Q: The target is a winged helix DNA-binding protein from a Micrarchaeota archaeon.

Target sequence: MPLSFIRDKPARVLLTLKDSSTPWHLSKIARSTGTTYVYVTKFISELARKGLVAIEAKGKKRLVKLTEKGILVANALDELKKKLE

Starting binder: DNMEFLEDIVRKLKAAFKAENPDEAFIDILAEYVEQIQDGVVKAMEVADFVQTKIEEGKSKEEIIKLAKEKFPDDKELVDLVTRVLAQ

A: All structures and effects of sequence changes here are computed predictions, not measurements.

Q: The first candidate swaps M to F at position 45 and Q to M at 52, in the binder's third helix. M45 touches the target's L80, and Q52 its P2. Is this harmful or helpful to the complex?

A: Very helpful, by prediction, and this becomes the template. M52 keeps the P2 contact, while F45 spans the target's L3, F5 and L80. The ring probably fills that hydrophobic patch better, though either swap could contribute.

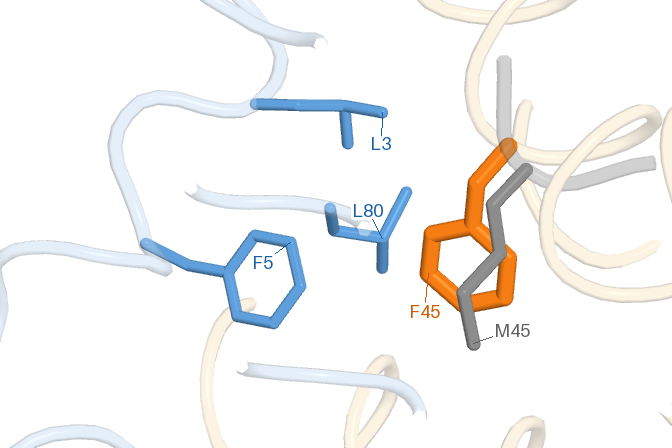
M to F at 45 beside target L3, F5 and L80, with old side chains gray, new ones orange and target residues blue. Throughout, dashed lines are the polar contacts of just the one model drawn; the text goes by what most predictions agree on, which may be fewer bonds.

Q: Next come D to E at 8, D to A at 23, V to I at 42 and K to E at 66. D23 lies against the target's F5, D8 and P10, and V42 against its A76, E79, L80 and K83; the others make no lasting contact. Does this variant hold on more tightly?

A: The prediction says yes, making it the template. A23 still meets the target's D8 and P10, and I42 keeps most of valine's partners. Removing the repulsion between aspartates may help.

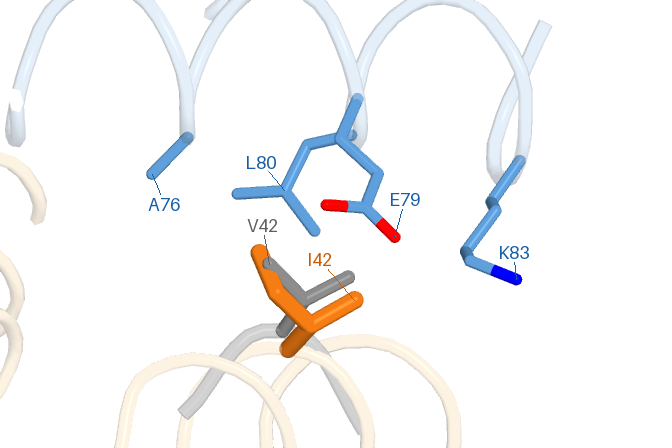
V to I at 42, with target A76, E79, L80 and K83.

Q: In helix three, A48 grazes the target's L3, while D49 hydrogen-bonds to L3's backbone and touches its L84. Would A to I at 48 with D to Y at 49 help or hurt?

A: Neither, in the model, so the template stays. I48 points to no steady partner. Y49 loses the hydrogen bond but keeps the packing, suggesting that bond is dispensable.

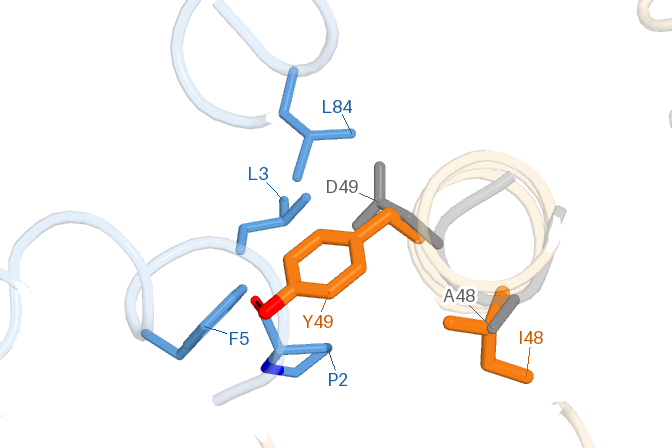
D to Y at 49 and A to I at 48, near target L3 and L84.

Q: Take Q to L at 36, Q to P at 38 and E to K at 70. Only Q38 even brushes the target, at L72 and E79. Stronger or weaker?

A: Predicted stronger, and all three enter the template. None steadily touches the target, so the contacts explain little. Proline might steady the start of helix three.

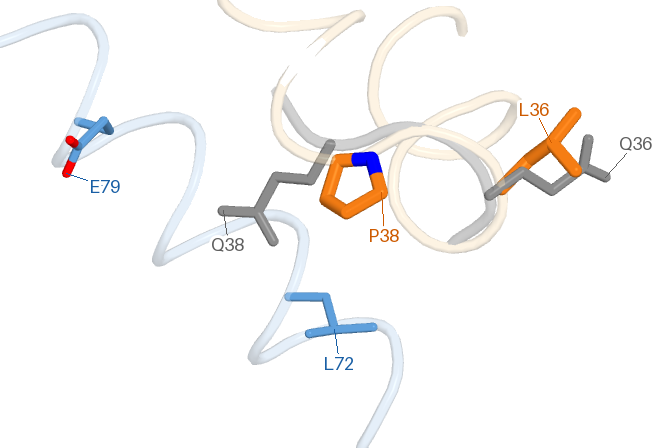
Q to P at 38 and Q to L at 36, near target L72 and E79.

Q: What's the likely effect of A to G at 23, E to D at 35 and P to S at 38? A23 rests on the target's F5 and P10, E35 forms a salt bridge with its K69, and P38 stands clear.

A: A large predicted loss. G23 hardly reaches the target, and the shorter D35 misses K69. Glycine may also loosen helix two.

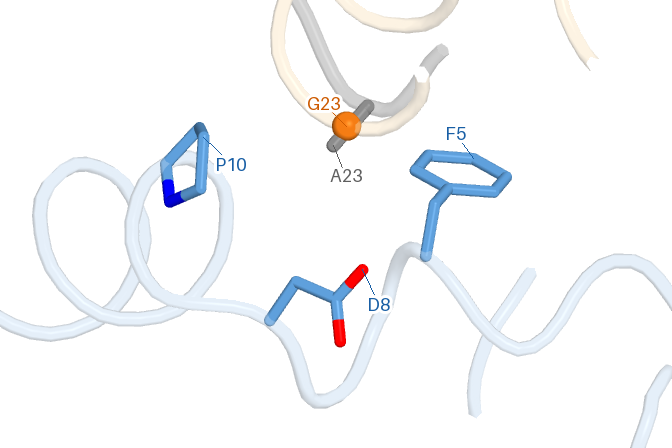
A to G at 23, with target F5, D8 and P10.

Q: Are F to A at 26, A to L at 31 and T to Y at 53 harmful or helpful? F26 touches the target's F5, A31 meets its L52 and hydrogen-bonds through the backbone to K69, and T53 skims its P2.

A: Roughly neutral, as computed, and not kept. A26 still touches the target's F5, L31 adds its K50 and V73, and Y53 finds its M1. Added packing may offset the lost ring.

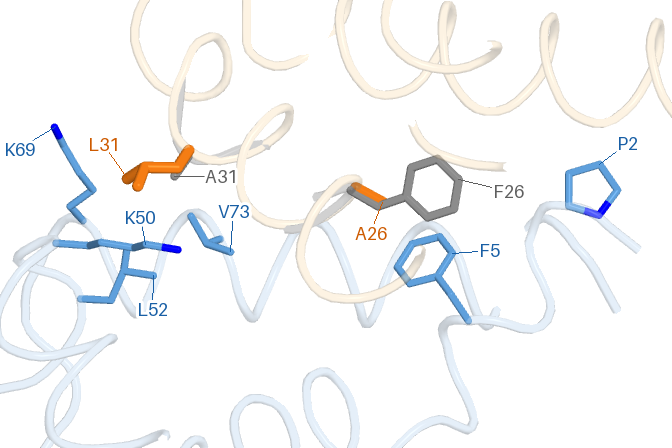
A to L at 31 and F to A at 26, near target F5, K50, L52 and V73.

Q: With F to L at 26, A to R at 31 and F to W at 45, is the grip tighter? The originals meet the target's F5, its L52 and K69, and its L3, F5 and L80, respectively.

A: It is predicted to loosen greatly, with no reliable placement of the binder. Tryptophan may be too bulky, or arginine unwelcome near the target's lysines.

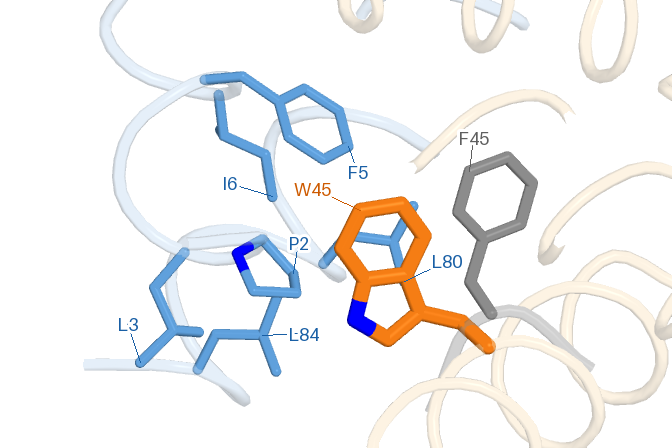
F to W at 45, near target L3, F5 and L80.

Q: In helix two, E24 touches the target's P10 and F43, F26 its F5, and D28 and E35 pair with its K50 and K69. Would E to K at 24, F to D at 26, D to V at 28 and E to Q at 35 help or hurt?

A: Hurt badly, by prediction, leaving the pose uncertain. Removing those salt bridges while putting charge against the target's F5 is a plausible cause.

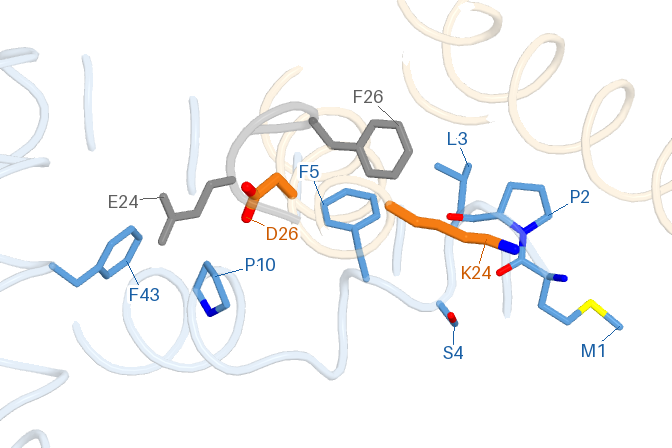
E to K at 24 and F to D at 26, overlaid on the earlier pose near target F5, P10 and F43.

Q: Consider E to P at 35, I to L at 42, F to Q at 45 and D to I at 49. The originals engage the target's K69, its A76-to-K83 stretch, its L3, F5 and L80, and its L3 and L84, respectively. Stronger or weaker?

A: Much weaker, the model suggests. L42 retains only the target's A76, and Q45 trades hydrophobic packing for a hydrogen bond to A76's backbone. P35 loses the salt bridge and may distort its helix.

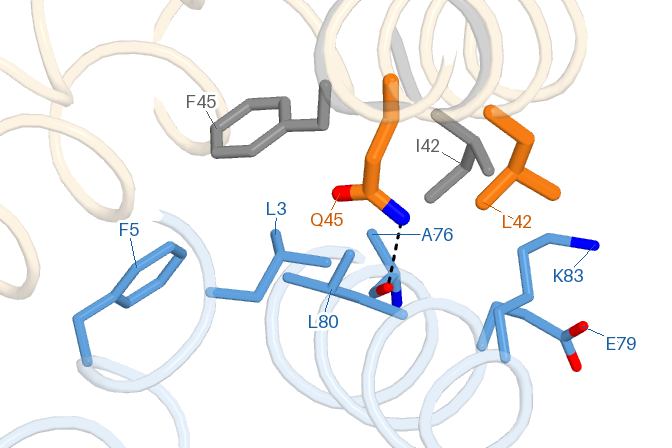
I to L at 42 and F to Q at 45, near target F5, A76 and L80.

Q: What should follow from L to V at 30 and V to S at 34? In helix two, L30 lies on the target's V73, A76, L77 and L80, and V34 on its L72.

A: A steep drop in predicted binding. V30 reaches only V73, S34 loses contact, and the bonds to the target's K69 vanish. Smaller side chains probably leave this greasy surface poorly covered.

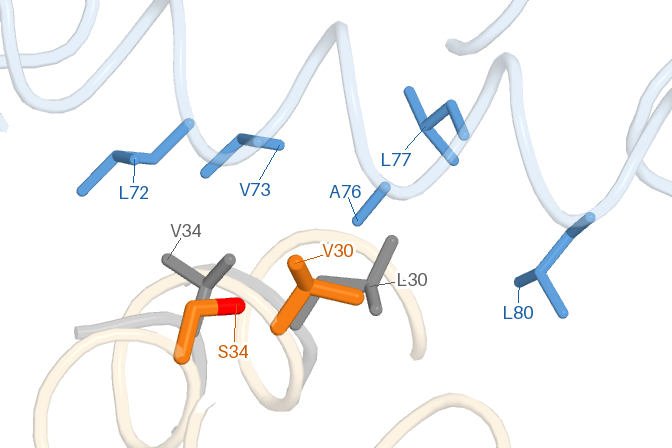
L to V at 30 and V to S at 34, with target L72, V73, L77 and L80.

Q: Is it harmful or helpful to swap F to V at 26, F to L at 45 and D to N at 49? Both rings touch the target's F5, F45 also its L3 and L80, and D49 bonds to its L3 backbone.

A: Harmful, as modelled. V26 and N49 preserve their contacts, but L45 keeps only L80, making the missing ring at 45 the likeliest cause.

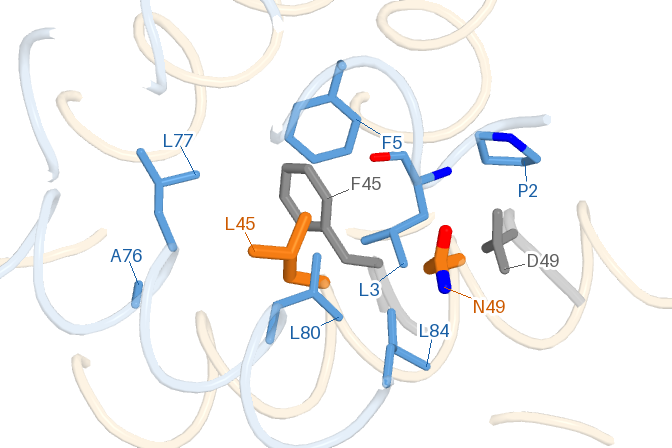
D to N at 49 and F to L at 45, near target L3, F5 and L80.

Q: F17, in helix one, touches the target's P2. Does F to V at 17 alone tighten the hold?

A: Yes, by prediction, and this becomes the template. V17 meets the target's M1, as do the binder's F26 and F45. The smaller side chain may make room for that methionine to tuck in.

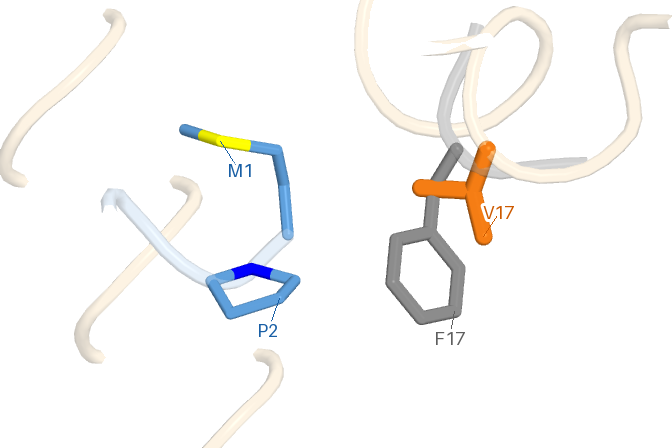
F to V at 17, with target M1 and P2.

Q: Would A to N at 23, E to L at 35 and E to Q at 46 help or hurt? A23 touches the target's F5, D8 and P10; the glutamates pair with its K69 and K83.

A: Hurt considerably, the model says. N23 gains a hydrogen bond to the target's D8, but the lysine salt bridges disappear, which may outweigh it.

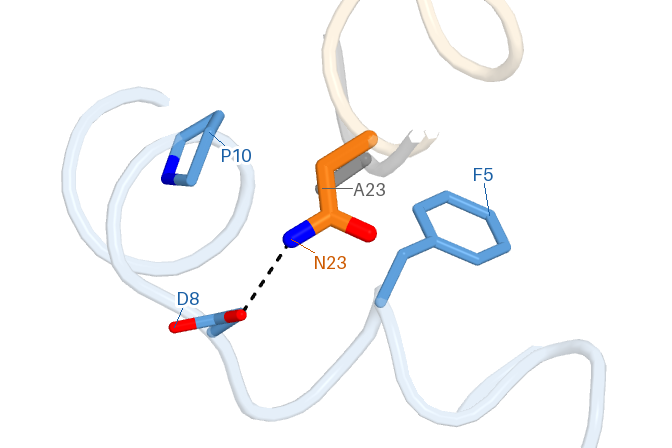
A to N at 23, with target F5, D8 and P10.

Q: Is E to R at 46 alone, replacing the partner of the target's K83, stronger or weaker?

A: Predicted equivalent, so the template stands. R46 still lies against K83 despite their like charges, suggesting this salt bridge matters little.

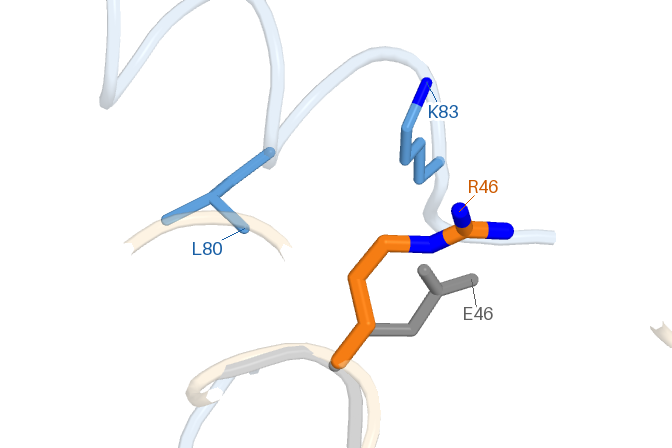
E to R at 46, with target L80 and K83.

Q: What's the likely effect of F to L at 26, D to Q at 28 and A to D at 31? F26 touches the target's M1 and F5, D28 pairs with its K50, and A31 meets its L52 and K69.

A: A predicted loss. D31 gains a salt bridge to K69, while Q28 only hydrogen-bonds to K50. L26 turns toward the target's I6, L77 and L80, and the lost packing around M1 may be the cost.

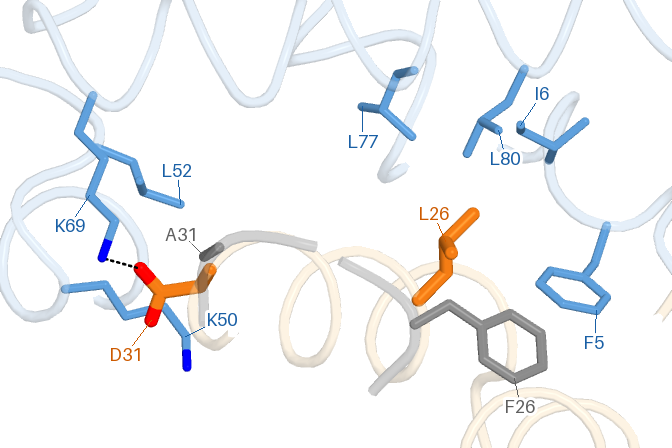
F to L at 26 and A to D at 31, near target F5, I6, K69 and L77.

Q: Are F to L at 26, E to K at 35 and E to A at 46 harmful or helpful? They replace residues on the target's M1 and F5, its K69, and its K83.

A: Very harmful, as computed. L26 again leaves M1, A46 loses contact, and K35 sets a positive charge against K69. Since 46 tolerates arginine, the other swaps look more suspect.

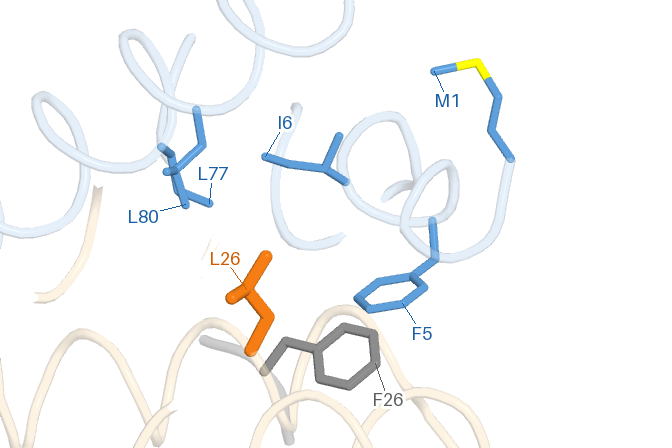
F to L at 26, with target M1, F5, I6, L77 and L80.

Q: Does E to Y at 24, L to V at 30, V to L at 34 and D to N at 49 tighten the grip? The originals touch the target's P10 and F43, its A76, L77 and L80, its L72, and its first three residues, respectively.

A: The predicted grip is far looser, with no trustworthy pose. Shortening L30 is a recurring suspect, but it is not isolated.

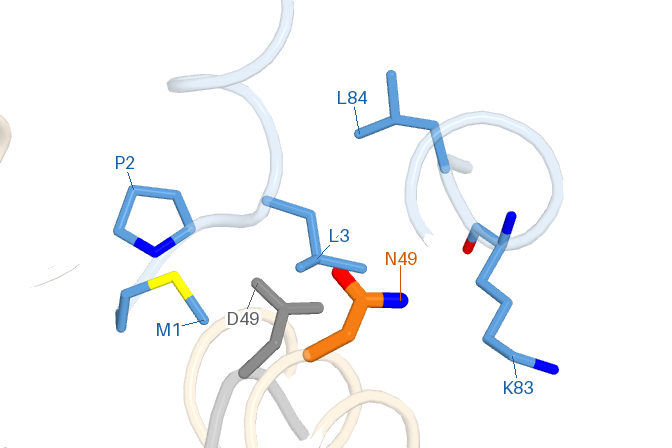
D to N at 49, overlaid on the earlier pose near target M1, P2 and L3.

Q: Would D to L at 28, A to E at 31 and F to L at 45 help or hurt? D28 pairs with the target's K50, A31 meets its L52 and K69, and F45 covers its M1, F5 and L80.

A: Hurt greatly, by prediction. E31 gains a salt bridge to K69, but L28 merely leans on K50 and L45 keeps only L80. The new charge pair apparently cannot compensate.

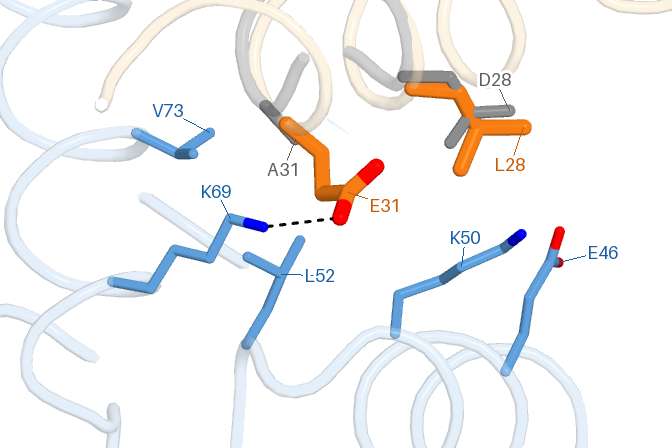
A to E at 31 and D to L at 28, near target K50, L52 and K69.

Q: Is F to D at 45 alone, against the target's M1, F5 and L80, stronger or weaker?

A: Far weaker in the prediction. D45 touches the target's L3 and pairs with its K83, but leaves the ring's partners, and the binder shifts. That patch seems to need hydrophobic cover.

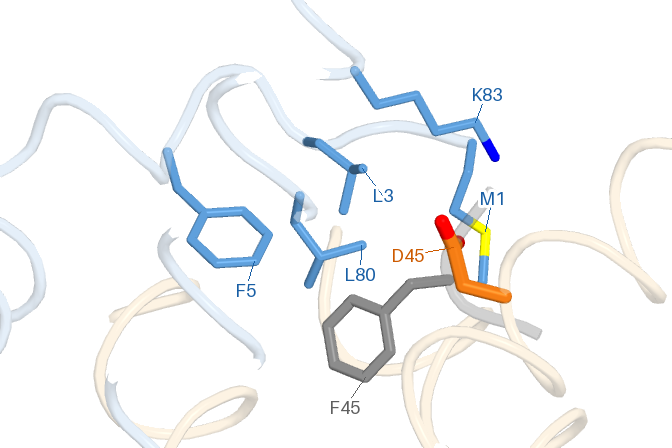
F to D at 45, with target M1, L3, F5, L80 and K83.

Q: Which design comes out best?

A: The template completed by F to V at 17, predicted to bind far better than the start. It also carries E8, A23, L36, P38, I42, F45, M52, E66 and K70.

Final binder: DNMEFLEEIVRKLKAAVKAENPAEAFIDILAEYVELIPDGVIKAFEVADFVMTKIEEGKSKEEIIELAKKKFPDDKELVDLVTRVLAQ

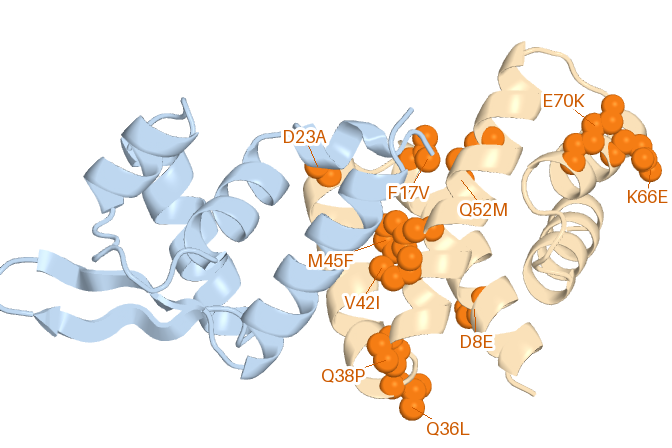
The final complex, with target pale blue, binder pale orange and side chains changed from the start as orange spheres.

Q: What does this target want from a binder?

A: The predictions favor hydrophobic packing from helices two and three. The clearest preferences are phenylalanine at 45, over the target's M1, F5 and L80, and valine rather than phenylalanine at 17, beside its M1.

Combined swaps suggest keeping L30, V34 and I42 along the target's L72-to-L80 stretch, alanine at 23 by its D8 and P10, and the acids D28 and E35 facing its K50 and K69. Evidence for F26 is mixed, while 46 and 49 appear more tolerant.

The predictions disfavor shrinking 30 and 34, removing the glutamate at 35, and especially putting an acid at 45, even when it gains a salt bridge.